# Substitutions in a nanobody designed against a Micrococcales cupin domain-containing protein

Target, a cupin domain-containing protein from Micrococcales: MSSEVQIDNPEVRATRWTLAQGEETGQHRHEYDYVVVPLAVARMQVHHADGTKTTSELATGESYYKPAGAEHNVRNEDAEVLDFVEVEIVRPRPQA

Starting nanobody (VHH), numbered sequentially along the chain: QVQLQESGGGLVQAGGSLRLSCAASGTIFSRNYVGWYRQAPGKERELVAGIQSGGGTDYADSVKSRFTISRDNAKNTVYLQMNSLKPEDTAVYYCAAEPQSYGGKEYWGQGTQVTVSS

Nothing was measured in the laboratory: all structures were computed, and each effect was judged from the predicted interface.

## T57R, D58T and Y59Q

Against the target, T57R, D58T and Y59Q in CDR2 made for an essentially unchanged binder in the prediction. Nanobody positions 57 and 59 still paired backbone to backbone with target Glu57 and Thr55, which probably explained their tolerance of new side chains. Thr58 preserved the hydrogen bond from Asp58 to target Ser56, although its packing shifted to target Thr54. The starting design remained the template.

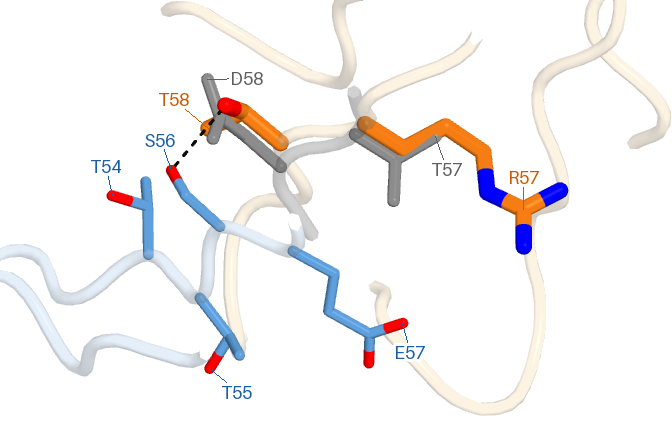
D58T and T57R beside target Thr54, Thr55, Ser56 and Glu57, with old side chains in gray, new ones in orange and target residues in blue. Dashes in these pictures mark polar contacts in a single prediction; the text follows the consensus of the predictions, so the two can differ.

## G55R and D58Y

The G55R/D58Y variant was predicted to bind the target far less avidly than the template. It could not be placed reliably and was dropped. In the template's CDR2, the Gly55 backbone had hydrogen-bonded to target Glu62, and Asp58 to target Ser56. A tyrosine ring may have been too large beside that serine, but the substitutions were not separated.

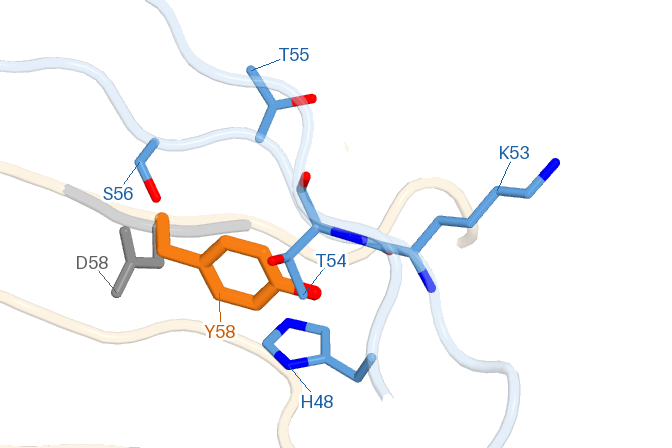
D58Y near target Thr54, Thr55 and Ser56, with the mutant laid onto the template's pose.

## S101P, Y102F and G104K

As a result of S101P, Y102F and G104K in CDR3, predicted affinity decreased sharply. No dependable binding pose emerged, and the template was kept. Nanobody Ser101 had only grazed target Tyr65, Gly104 had made no consistent contact, and Tyr102 had bonded to target Tyr65 through its backbone. Introducing proline and removing glycine could both have restricted the loop that presented this backbone.

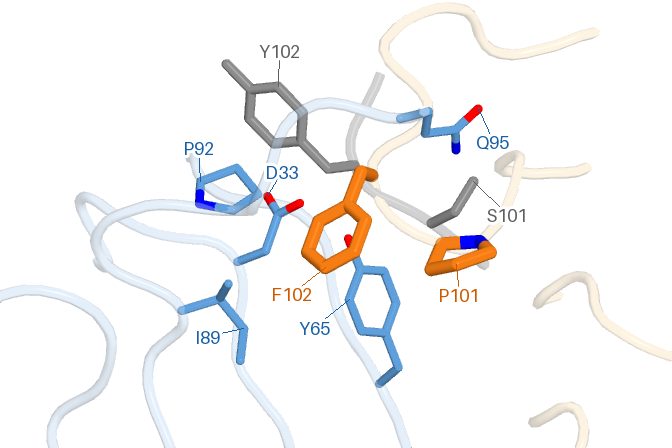
Y102F and S101P near target Asp33, Tyr65, Pro92 and Gln95.

## P99I and Y102F

The computed outcome of P99I and Y102F in CDR3 was a large loss of binding to the target. The mutant's position was uncertain, and it was set aside. Nanobody Pro99 had merely brushed target Tyr65 and Pro67, and phenylalanine could in principle have kept the backbone bond of Tyr102. The old contacts therefore did not explain the loss, although the recurrence of Y102F cast suspicion on the missing hydroxyl.

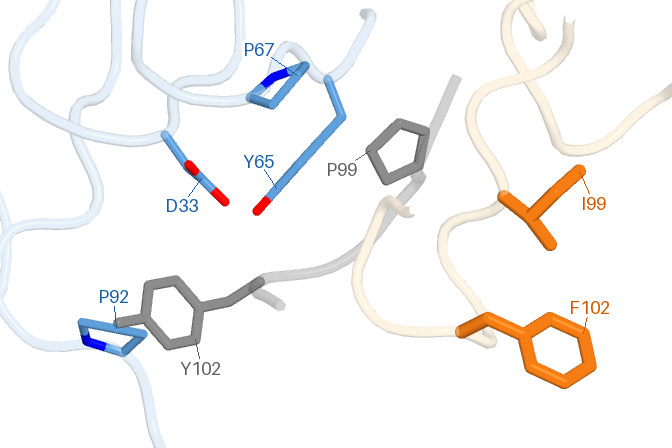
Y102F and P99I near target Asp33, Tyr65, Pro67 and Pro92, with the mutant laid onto the template's pose.

## G56S, Y59F, S101P and Y102F

Given G56S, Y59F, S101P and Y102F, the variant was expected to fall far short of the template in binding the target. It yielded no credible pose and was discarded. Nanobody Gly56, Tyr59 and Tyr102 had made backbone hydrogen bonds to target Glu62, Thr55 and Tyr65, respectively. S101P and Y102F had appeared together in an earlier loss, so the CDR2 substitutions were not necessarily responsible.

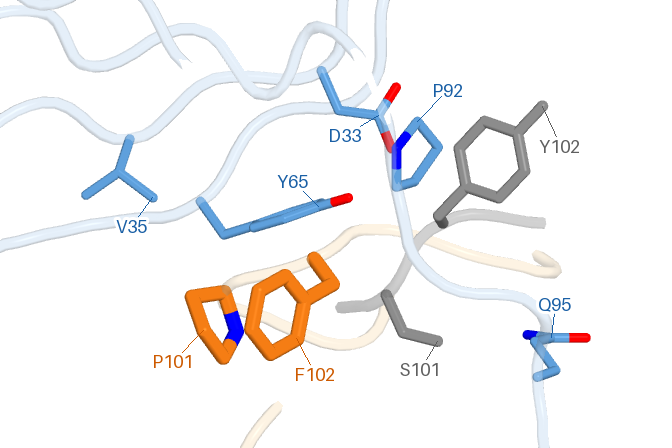
Y102F and S101P near target Asp33, Tyr65 and Pro92, with the mutant laid onto the template's pose.

## D58G and S101G

With D58G and S101G made, recognition of the target was predicted to deteriorate severely. The complex could not be modelled with confidence, and the template stood. Glycine removed the nanobody side chain that had bonded to and rested against target Ser56, along with the light touch of Ser101 on target Tyr65. Added flexibility in CDR2 and CDR3 may also have contributed.

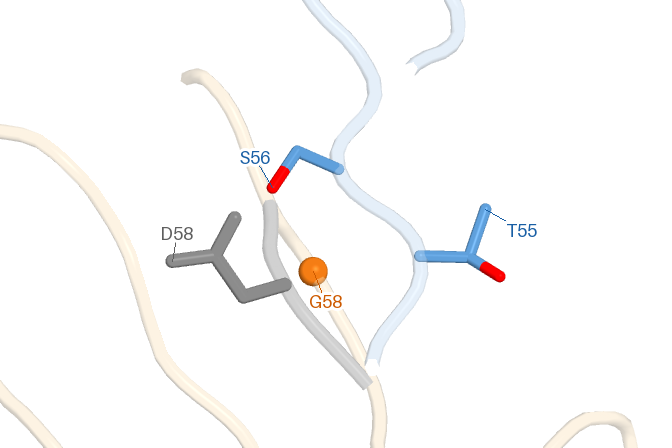
D58G beside target Thr55 and Ser56, with the mutant laid onto the template's pose.

## G55V, G56R and D58V

Against the target, G55V, G56R and D58V made for a much worse binder in the model. The mutant had no reliable pose and was not retained. It replaced both CDR2 glycines whose backbones had bonded to target Glu62, possibly straining the turn. Valine at nanobody position 58 also resembled the tolerated threonine in shape but lacked a hydroxyl for target Ser56, suggesting that polarity mattered there.

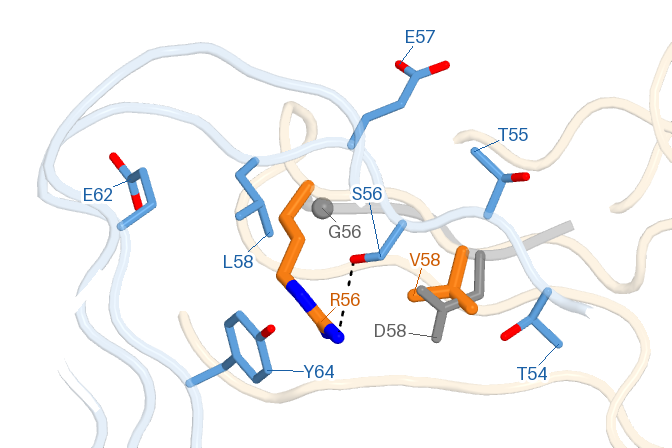
G56R and D58V near target Ser56, Glu57, Leu58 and Glu62.

## Q52H, G54P, G55R and G56Q

The Q52H/G54P/G55R/G56Q variant was predicted to bind the target more avidly than the template. In CDR2, His52 lay against target Tyr64 as glutamine had, while Pro54 made no persistent contact. The glycine backbone bonds to target Glu62 gave way to a salt bridge from Arg55 and to contacts from Gln56, which nestled against target Leu58, Ala59 and Glu62 and bonded to the backbone of the latter two. Nanobody Glu98 also gained packing on target Pro67.

No single substitution could be credited, but arginine at position 55 was evidently tolerable in this setting. The mutant became the template.

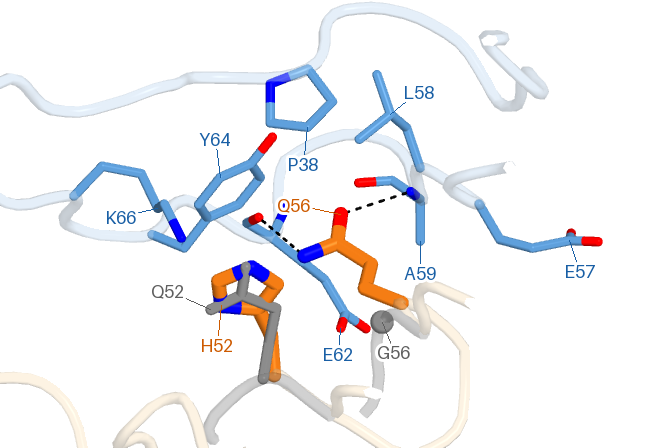
G56Q and Q52H near target Leu58, Ala59, Glu62 and Tyr64.

## R31K, H52W and Q56Y

As a result of R31K, H52W and Q56Y, modelled affinity decreased steeply. Arg31 in CDR1 had formed a salt bridge with target Glu62, whereas lysine, despite its equal charge, made no lasting contact. Nanobody Trp52 still met target Tyr64, and Tyr56 lay against target Leu58 and Tyr64 but lacked the hydrogen bonds of Gln56. Aromatic packing apparently did not compensate for the polar contacts lost around target Glu62. The template was unchanged.

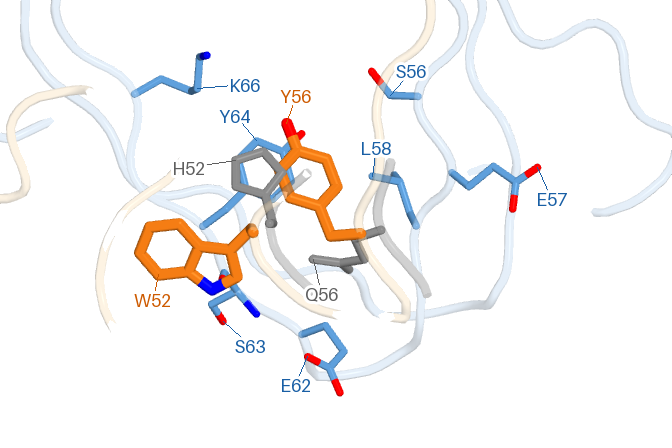
Q56Y and H52W near target Leu58, Glu62 and Tyr64.

## S53N, R55Y and S101M

The predicted outcome of S53N, R55Y and S101M was a large loss of binding to the target. Nanobody Ser53 and Arg55 had held target Glu62 by a hydrogen bond and a salt bridge, and neither replacement preserved its interaction. Nanobody Gln56 lost its bond to the target Ala59 backbone, Met101 remained peripheral, and framework Lys64 came near the like-charged target Arg43. Weaker engagement of target Glu62 was a plausible cause, and the mutant was dropped.

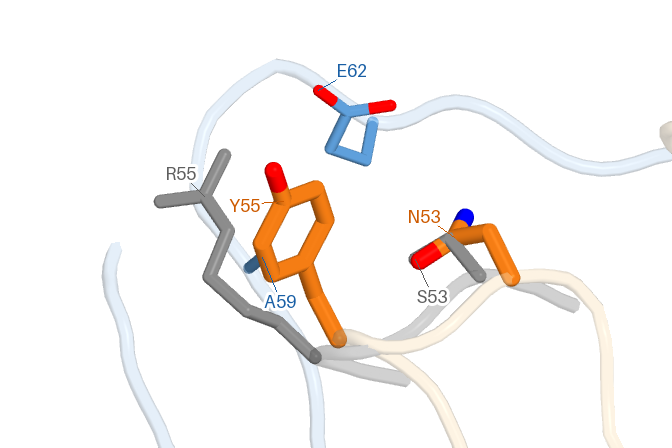
R55Y and S53N beside target Ala59 and Glu62.

## R55G and Q56G

Given R55G and Q56G, the variant was expected to surpass the template in binding the target. The restored glycines only skimmed the surface, giving up the salt bridge to target Glu62 and the glutamine's contacts. Nanobody Pro54 now rested on target Glu62, while Asp58 lost its packing on target Ser56. These contacts did not readily explain the gain, though the turn may have seated more easily.

The mutant became the template. It differed from the starting design only by Q52H and G54P, so that pair sufficed for a predicted improvement.

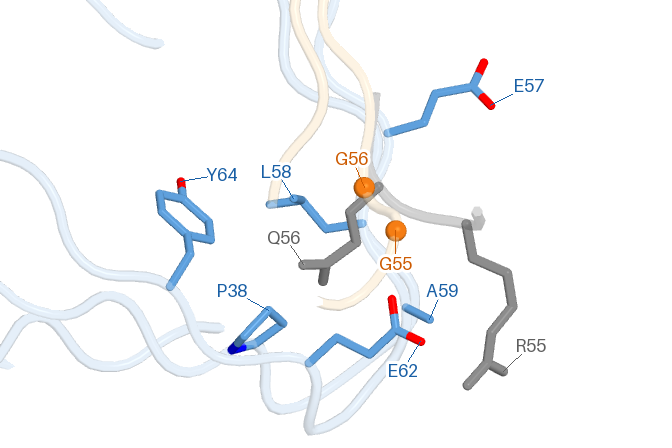
Q56G and R55G near target Glu57, Leu58, Ala59 and Glu62.

## G55N, Y59K and P99I

With G55N, Y59K and P99I made, recognition of the target was predicted to improve. Nanobody Asn55 packed against target Glu62 and hydrogen-bonded to it through backbone and side chain. Nanobody Ser53 also gained a bond and packing there, and His52 bonded to the target Glu57 backbone. Lys59 maintained the backbone pairing with target Thr55.

Nanobody Ile99 gave up the proline's contact with target Pro67, Glu98 lost target Lys66 and Pro67, and Lys64 lost its bond to target Thr55. The richer network around target Glu62 may have outweighed these losses. All three substitutions entered the template.

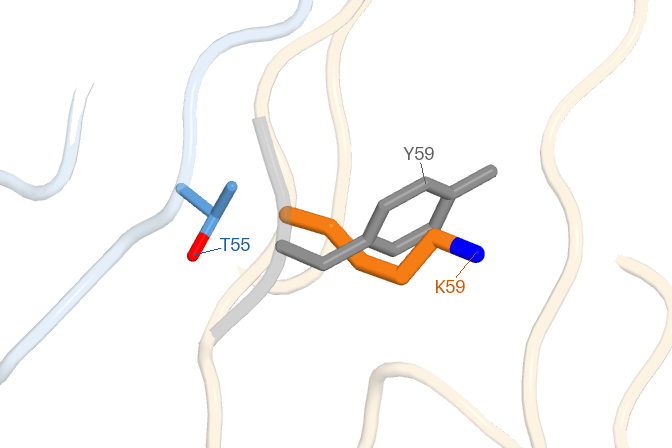
Y59K beside target Thr55.

## S53T and Q100R

Against the target, S53T and Q100R made for a far worse predicted binder. Nanobody Thr53 kept the serine's interactions with target Glu62 and added packing on target Tyr64. In CDR3, Arg100 still lay against target Tyr65 but lacked the bond from Gln100 to its backbone. Nanobody Tyr102 also lost its backbone bond to target Tyr65, and Asp61 its bond to the target Thr55 backbone. The contacts pointed toward loosened CDR3 anchoring, though neither substitution was tested alone. The template was retained.

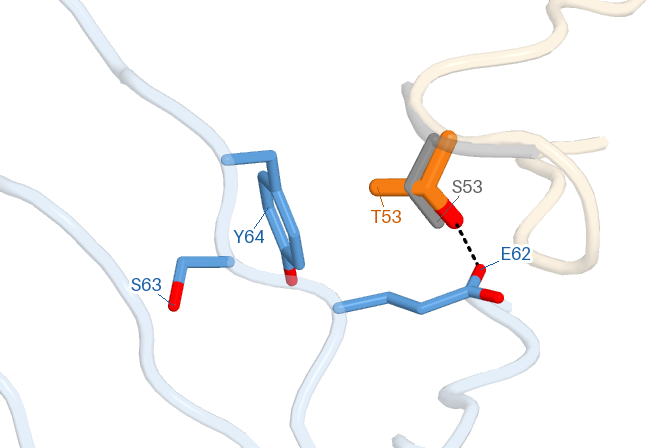
S53T near target Glu62, Ser63 and Tyr64.

## N55F and G103Q

The N55F/G103Q variant was predicted to bind the target much less avidly than the template. It lacked a trustworthy pose and was discarded. A phenyl ring could not replace the side-chain hydrogen bond from nanobody Asn55 to target Glu62. Nanobody Gly103 had only grazed target Asp33 and Gln95, but glutamine there might have altered the shape of CDR3.

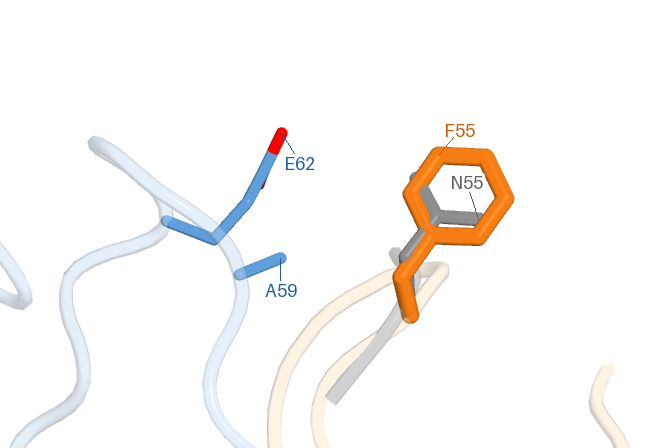
N55F beside target Ala59 and Glu62.

## H52N, P54F, Y102N and G103T

As a result of H52N, P54F, Y102N and G103T, computed affinity decreased greatly. No convincing complex emerged, and the template stayed. In CDR2, His52 had engaged target Glu57 and Tyr64, and Pro54 had rested on target Glu62. In CDR3, Tyr102 had packed against target Asp33 and Pro92, which the shorter asparagine was unlikely to match. With both loops altered, the cause remained unresolved.

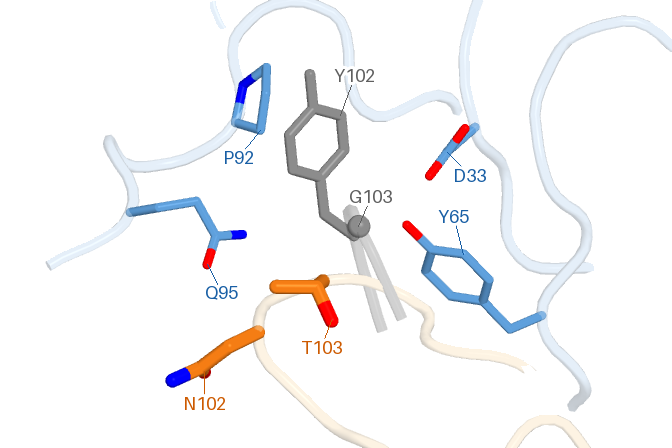
Y102N and G103T near target Asp33, Tyr65, Pro92 and Gln95, with the mutant laid onto the template's pose.

## H52F, P54N and K59Y

The modelled outcome of H52F, P54N and K59Y was a severe loss of binding to the target. The mutant's placement was unreliable, and it was not kept. Phenylalanine lacked the ring nitrogens that let nanobody His52 bond to the target Glu57 backbone, and asparagine removed the proline's constraint on the turn. Tyr59 had paired with target Thr55 in earlier templates, making it the less likely cause.

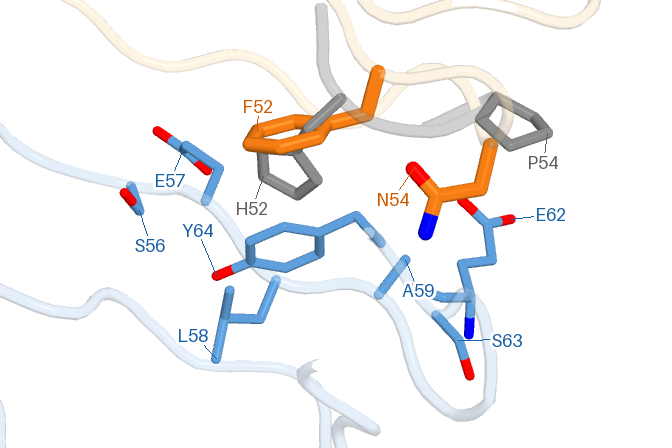
H52F and P54N near target Glu57, Glu62 and Tyr64, with the mutant laid onto the template's pose.

## H52W and Y102N

Given H52W and Y102N, the variant was expected to fall well short of the template in binding the target. Its pose could not be established, and it was dropped. Tryptophan may have fitted less well than nanobody His52 beside target Glu57 and Tyr64, while asparagine removed the ring that met target Asp33 and Pro92. Each substitution had appeared in an earlier loss, but never alone.

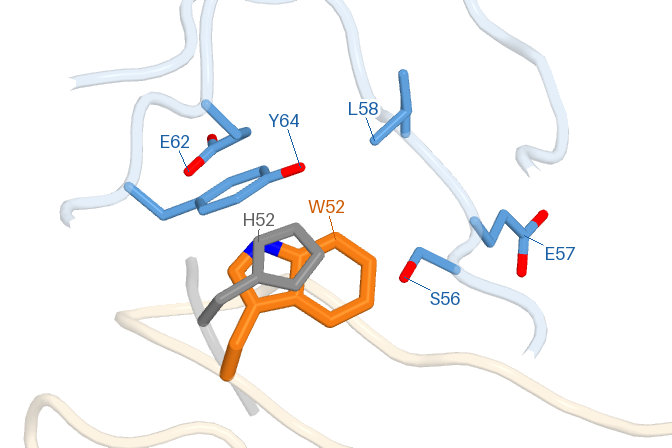
H52W near target Glu57, Leu58 and Tyr64.

## Final design and preferences of the target

The best design carried Q52H, G54P, G55N, Y59K and P99I. It was predicted to bind far better than the starting nanobody, with a confidently modelled interface.

Final sequence: QVQLQESGGGLVQAGGSLRLSCAASGTIFSRNYVGWYRQAPGKERELVAGIHSPNGTDKADSVKSRFTISRDNAKNTVYLQMNSLKPEDTAVYYCAAEIQSYGGKEYWGQGTQVTVSS

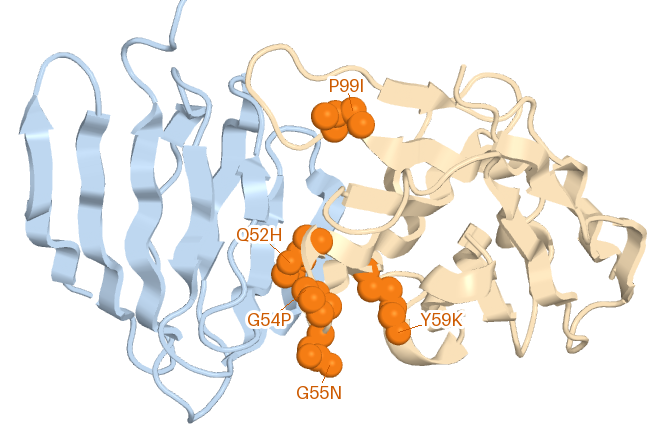
The final complex, with the target in pale blue, the nanobody in pale orange and side chains that differ from the start as orange spheres.

The predictions favored backbone pairing of nanobody positions 57, 59 and 61 with target Glu57, Thr55 and Lys53. Side chains at 57 and 59 could vary, whereas position 58 appeared to need a small polar group, aspartate or threonine, for target Ser56. Framework Asp61 also packed along this strand and bonded to target Thr55.

Around target Glu62, the predictions favored a compact CDR2 turn, with Ser53 and Asn55 supplying hydrogen bonds, Pro54 packing and glycine at 56. Nanobody His52 combined a ring against target Tyr64 with a bond to the target Glu57 backbone. In CDR3, the favored residues were Gln100 and Tyr102, which bonded to target Tyr65, with the Tyr102 ring against target Asp33 and Pro92.

The predictions argued against larger aromatic residues at nanobody positions 52, 54, 55, 56 and 58, and against replacing Arg31, Ser53, Gln100 or Tyr102, although all such changes were tested only in combination. Overall, they favored well-placed hydrogen bonds and a close-fitting CDR2 over added bulk.